Student: The target is a DNA-binding protein of the MmcQ/YjbR family, from Actinomycetes.

Target sequence: MASEDDVRRAALELPATTEKPSYGTPGFRVKDKLFARIKDKDTLVVWCADESEKQALIAADPDRYFTTPHYDGYPSVLVRLSTLDNTTLTDLLLEAWRVRAPSKLVAEFDAT

Starting minibinder: MEIEELLKKDPEKMSLDELENLAVALQEGFASKGIDDESFMDRQRRVFRGMKNMPKEFQIVVLRRIIRRMKRVIARHEREQRRRQ

Predicted structure:
């Protein structure tokens, strides 16, 4: 089960990533674009490529991914932290970071 | 096909059939590399079964994501092996 400290640690290891409050809780931004946010002690919000990816994740793994009416039409999905180990958390944050990061930065990251 | 060549394939350029074949080949690569993460593999198998009832466009999205995750797991394992050798 991933903790808020685990989220902060994994997110801040990503290139050009900073922490800044978003809607009153910790938000993580790459080059000032939000890609993830801690909503509460069990909920991480991560950015998706589009609504199709969001719905595919929820349909394929509803124990882990969900949404609420507040997030309708928004390209982000809610993730239950209790369903994550640290490796899965790192992968989720990296996927969200890839969606929001400039393509040049993503290419540099992939080259290492 | 060797694991190194599988890791070079770009899932963004593949058809559904190609993505399915790559996902299976990468799972076999876990076994050949001795990567034993039953929790990860059990969840991946559940996701794979669940996606079969979705429209093809959704399956493509899910498979691309799964393939990227498997590639990262293999790459991390290879880096750790090199550090220990």
């Amino acid at each position: 089960m991933a903790s808020e400290d685990d989220v902060r640690r994994a997110a801040l290891e990503l290139p050009a990533t900073t922490e800044k409050p978003s809607y009153g809780t910790p938000g993580f931004r790459v080059k000032d674009k939000l890609f993830a946010r801690i909503k509460d002690k069990d909920t991480l919000v991560v950015w998706c490529a589009d609504e199709s990816e969001k719905q595919a994740l929820i349909a394929a793994d509803p124990d882990r991914y969900f949404t609420t009416p507040h997030y309708d039409g928004y390209p982000s999905v809610l993730v239950r932290l209790s369903t994550l180990d640290n490796t899965t958390l790192t992968d989720l944050l990296l996927e969200a970071w890839r969606v929001r990061a400039p393509s040049k930065l993503v290419a540099e990251f992939d080259a290492t | 096909m060797e694991i190194e060549e599988l890791l070079k394939k770009d899932p963004e350029k593949m058809s559904l059939d190609e993505l399915e074949n790559l996902a299976v080949a990468l799972q076999e690569g876990f076994a050949s590399k001795g990567i034993d993460d039953e929790s990860f593999m059990d969840r991946q198998r559940r996701v794979f079964r669940g996606m079969k009832n979705m429209p093809k466009e959704f399956q493509i999205v899910v498979l691309r994501r799964i393939i990227r995750r498997m590639k990262r797991v293999i790459a991390r394992h290879e880096r750790e092996q090199r550090r220990r050798q």

Tutor: All structures and outcomes here are computed predictions, with no experimental confirmation.

Student: What does R65E do in the binder's fourth helix?

Tutor: The starting binder has no reliable placement on the target, so R65 has no clear partners. The design is inferior by the score. Its placement is also uncertain, so contacts cannot explain why.

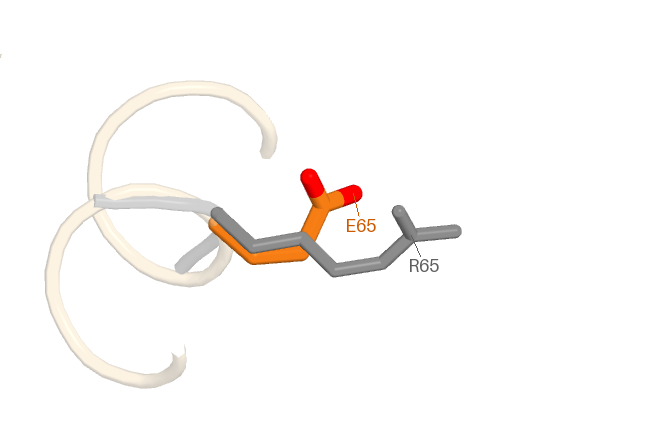
R65E, with the old binder laid onto the new pose, the old side chain gray and the new orange; target residues, otherwise blue, are too distant to appear. Each close-up shows one of several predicted models, with close polar atoms joined by dashes; the discussion ignores those that don't recur across predictions.

Student: And V62L, on the same helix?

Tutor: V62 likewise has no clear partners. This design is expected to be a stronger binder and becomes the parent. L62 rests against target A56 and A60, suggesting that the longer hydrophobic side chain helps seat the helix over these small residues.

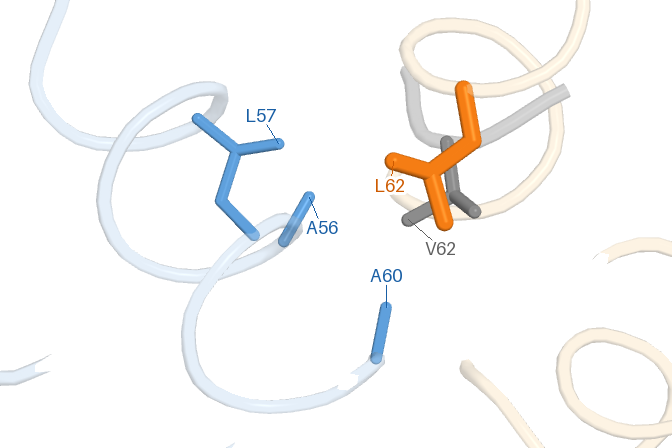
V62L beside target A56, L57 and A60.

Student: What about K9L, in a binder loop?

Tutor: K9 makes no consistent target contact. The modelled interaction gets much stronger, and the parent is now K9L/V62L. L9 makes no consistent contact either. Elsewhere, binder R43 gains a salt bridge to target D61, while binder R43 and D37 approach like charges, target R64 and D85. The benefit may be indirect; the contacts do not explain its size.

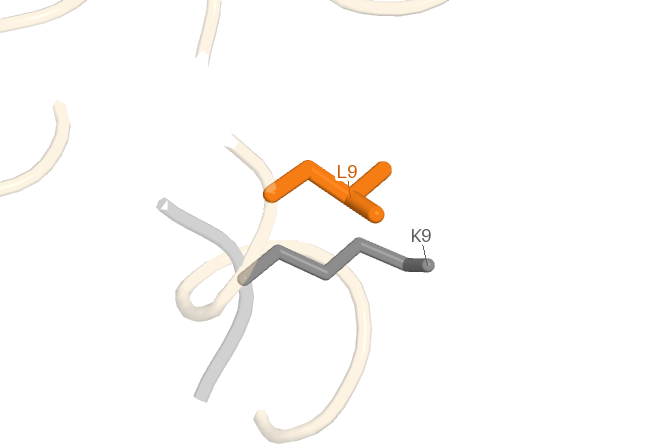
K9L, with the old binder overlaid on the new pose and no target residue near enough to draw.

Student: How does R65A fare?

Tutor: In this parent, R65 forms a salt bridge with target E53 and lies against target L57 and E95. The substitution is expected to reduce affinity greatly. Alanine only grazes E53, and the binder shifts, losing the R43 salt bridge while its S39 gains hydrogen bonds to target D85 and T88. Both arginine's reach and its charge probably matter.

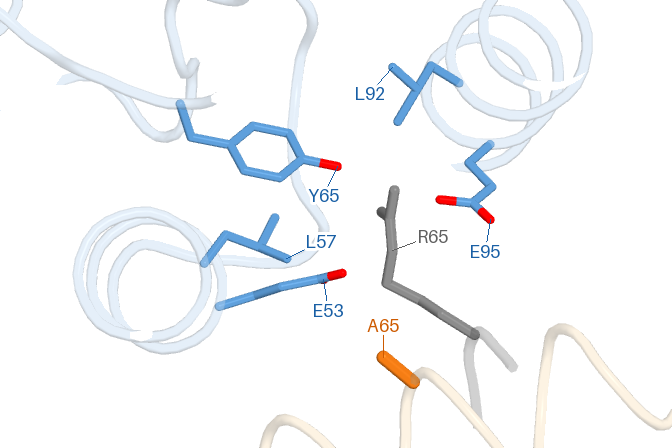
R65A among target E53, L57 and E95.

Student: What happens with L62Y?

Tutor: L62 covers target A56 and A60. With tyrosine, the design is expected to be a far weaker binder. The ring meets target L57 and A60, and binder R68 loses contact with target R98. Tyrosine may be too bulky to sit where leucine does.

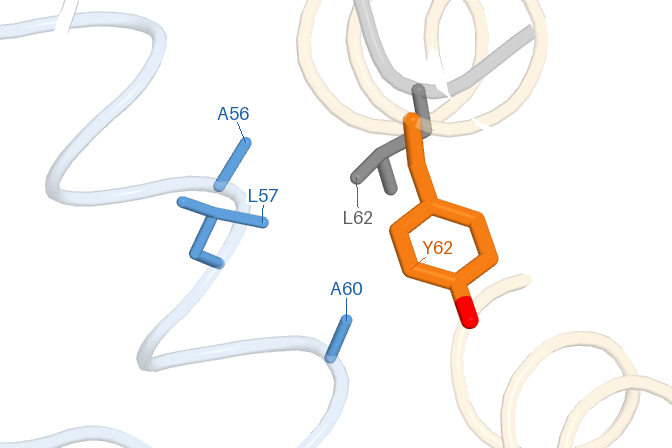
L62Y beside target A56, L57 and A60.

Student: And E57I, early in the fourth helix?

Tutor: Binder E57 lies against target S52 and hydrogen-bonds to it. Isoleucine is predicted to be very damaging. It scarcely reaches S52, and binder R43 loses its salt bridge. A branched, nonpolar side chain may fit this polar spot poorly.

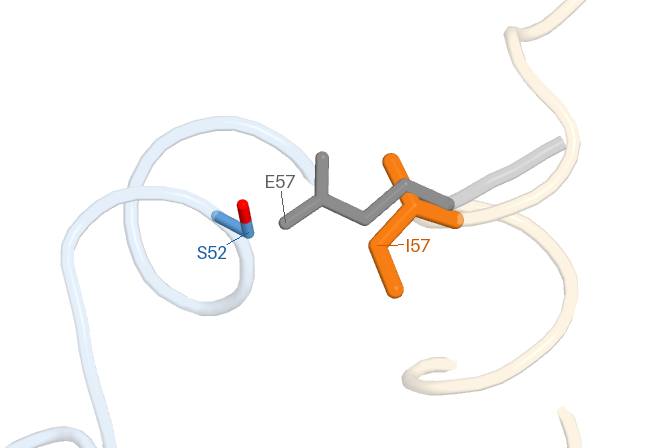
E57I next to target S52.

Student: What does R43Y do in the third helix?

Tutor: R43 pairs with target D61 but also presses against the positive target R64. The substitution is expected to enhance affinity, making K9L/R43Y/V62L the parent. Y43 packs against target T88, binder R46 takes over the D61 salt bridge, and binder S39 hydrogen-bonds to target D85 and T88. Less crowding of positive charge plausibly helps, along with these new contacts.

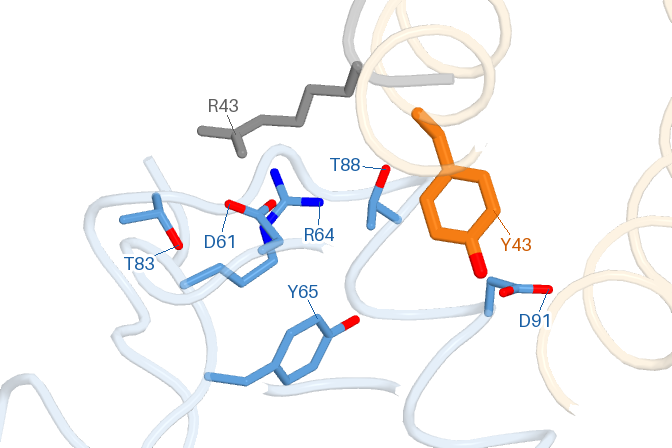
R43Y with target D61, R64, T88 and D91.

Student: What about F58K, in the fourth helix?

Tutor: F58 lies across target Q55, A56 and A59. The modelled interaction gets much weaker, and the binder can no longer be placed reliably. The ring probably provides a hydrophobic anchor that charged lysine cannot.

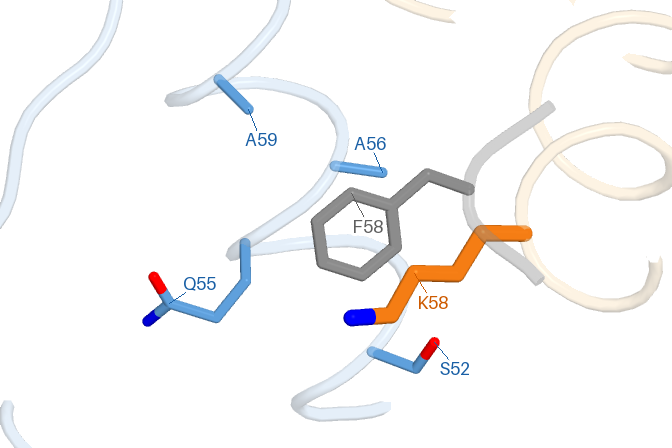
F58K near target S52, Q55, A56 and A59.

Student: And the opposite charge, F58E?

Tutor: This replaces the same ring over target Q55, A56 and A59. It is far inferior by the score, again with no dependable placement. Since both charges fare badly, lost nonpolar packing is the likelier cause.

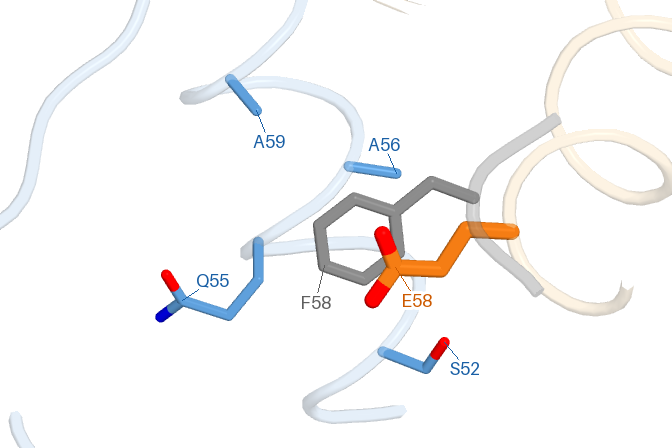
F58E near target S52, Q55, A56 and A59.

Student: How about a hydrophobic replacement, F58I?

Tutor: Compared with phenylalanine on that same patch, isoleucine is expected to reduce affinity sharply. It touches target Q55 and A56 but misses A59. Binder M54 also loses its packing with target A60, and binder R46 with target R64. The patch seems to need the ring's breadth as well as its hydrophobicity.

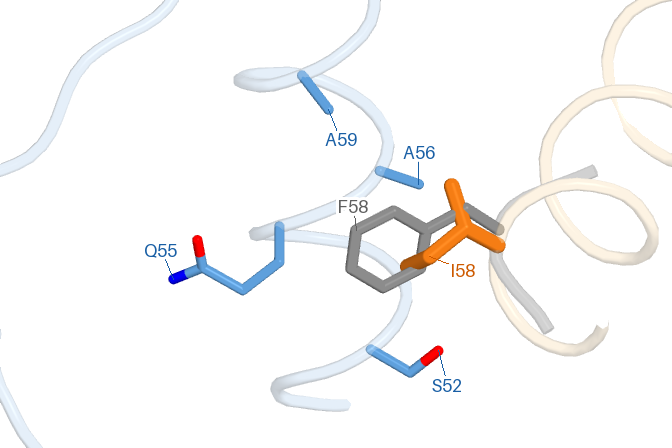
F58I near target S52, Q55, A56 and A59.

Student: What comes of E57L?

Tutor: The parent's E57 still hydrogen-bonds to target S52. This design is expected to be a weaker binder. Leucine keeps contact with the serine but cannot hydrogen-bond through its side chain, which may account for the cost.

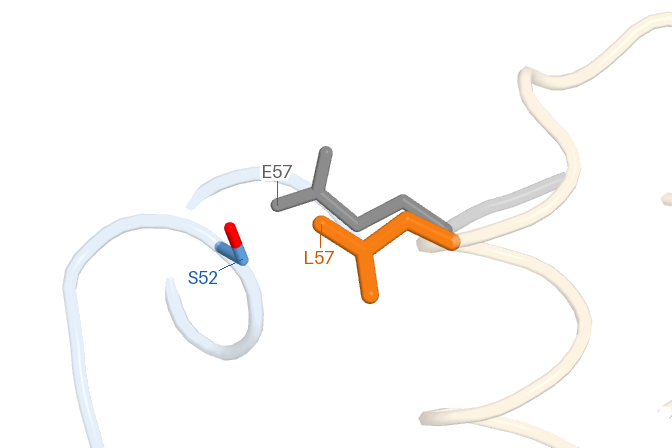
E57L next to target S52.

Student: And R65M?

Tutor: R65 bridges to target E53 and touches target L57 and E95. Methionine is predicted to be highly damaging. It packs against E53 and L57 without the salt bridge, and a new one between binder R69 and target D91 does not compensate. A long side chain without the charge appears insufficient.

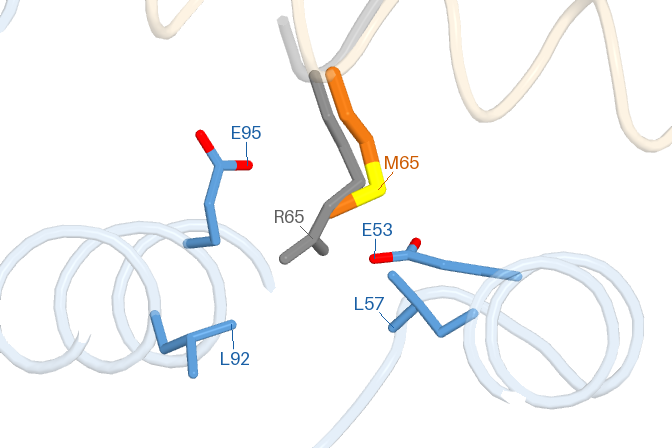
R65M among target E53, L57, L92 and E95.

Student: What about a polar residue there, R65N?

Tutor: The same arginine contacts with target E53, L57 and E95 are in play. The modelled interaction gets far weaker. Asparagine hydrogen-bonds to E53, but the binder shifts, and its S39 and E57 lose their hydrogen bonds. A short, neutral side chain apparently cannot stand in for a long, positive one.

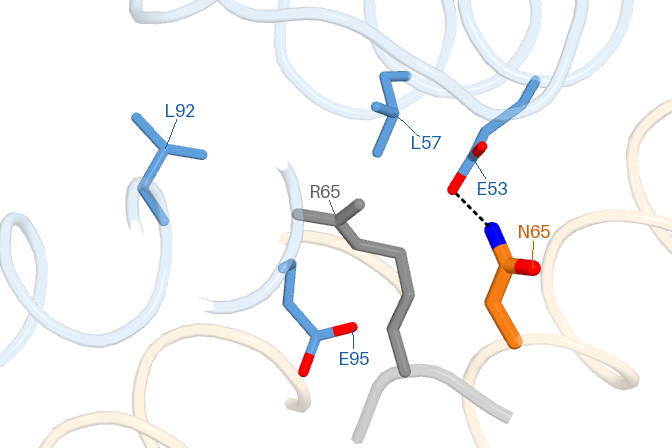
R65N among target E53, L57, L92 and E95.

Student: One helical turn along, what does R69N do?

Tutor: R69 hydrogen-bonds to target T88 and lies against both it and target D91. The design is expected to be a much weaker binder. N69 only brushes target E95, while binder V61 and L62 lose contact with target A56 and A60, respectively. Arginine's reach may help keep the whole helix seated.

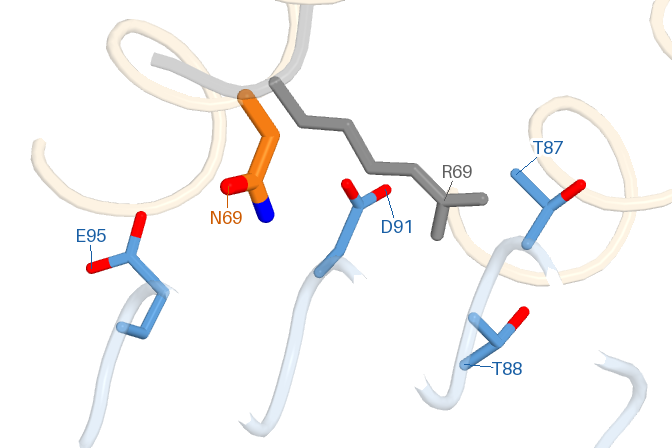
R69N with target T87, T88, D91 and E95.

Student: How does R46E fare, in the third helix?

Tutor: R46 touches target D61 and R64, attracted by the first and repelled by the second. Reversing its charge is far inferior by the score. Glutamate pairs with R64 but sits near the negative D61. Binder Y43 gains contacts, yet binder S39 loses its hydrogen bonds. Pairing with D61 seems to support the surrounding interface better.

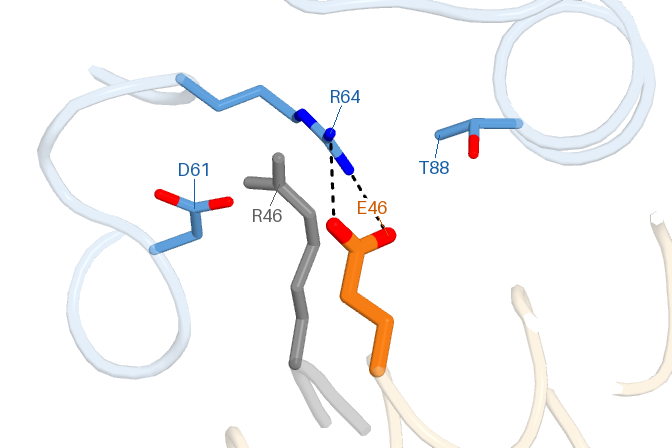
R46E with target D61, R64 and T88.

Student: And E57K?

Tutor: This replaces the glutamate hydrogen-bonded to target S52. Lysine is predicted to be tolerated, with essentially no change, so the parent stays. It hardly contacts S52, which suggests the hydrogen bond is dispensable. Given the isoleucine and leucine results, polarity may matter more here than the sign of the charge.

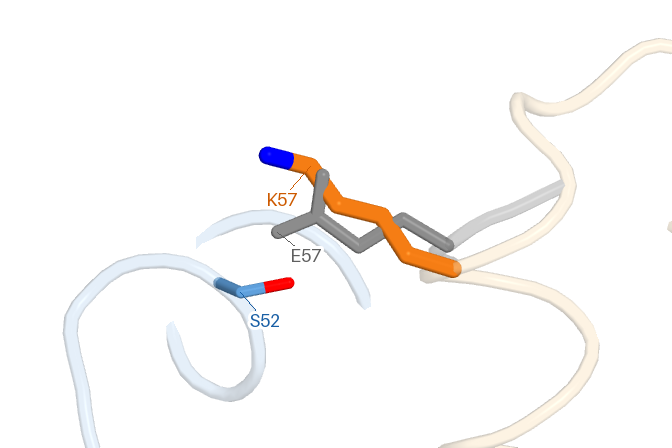
E57K next to target S52.

Student: Which design comes out best overall?

Tutor: K9L/R43Y/V62L, which has a confidently modelled interface and is expected to be a far stronger binder than the start.

Its sequence: MEIEELLKLDPEKMSLDELENLAVALQEGFASKGIDDESFMDYQRRVFRGMKNMPKEFQIVLLRRIIRRMKRVIARHEREQRRRQ

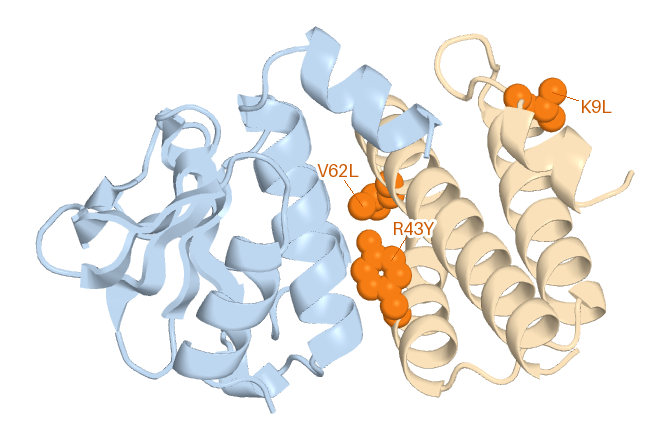
The whole final complex, with the target pale blue, the binder pale orange and the side chains of K9L/R43Y/V62L as orange spheres.

Student: What does this target want from a binder?

Tutor: The predictions favor well-fitted hydrophobic side chains over target A56, A59 and A60: phenylalanine at binder position 58 and leucine at 62, flanked by M54 and V61. They also favor long, positive side chains facing the acidic residues, with binder R46 at target D61, R65 at target E53, and R69 at target T88 and D91. Binder R68 and R72 add salt bridges to target E95, though no substitution tests them.

Tyrosine is preferred to arginine at binder position 43, near the hydrogen-bonding S39. Position 57 accepts glutamate or lysine, and leucine at 9 is favored for reasons the contacts leave open. The predictions argue against charge or isoleucine at 58, tyrosine at 62, nonpolar residues at 57, and giving up the arginines at 46, 65 and 69.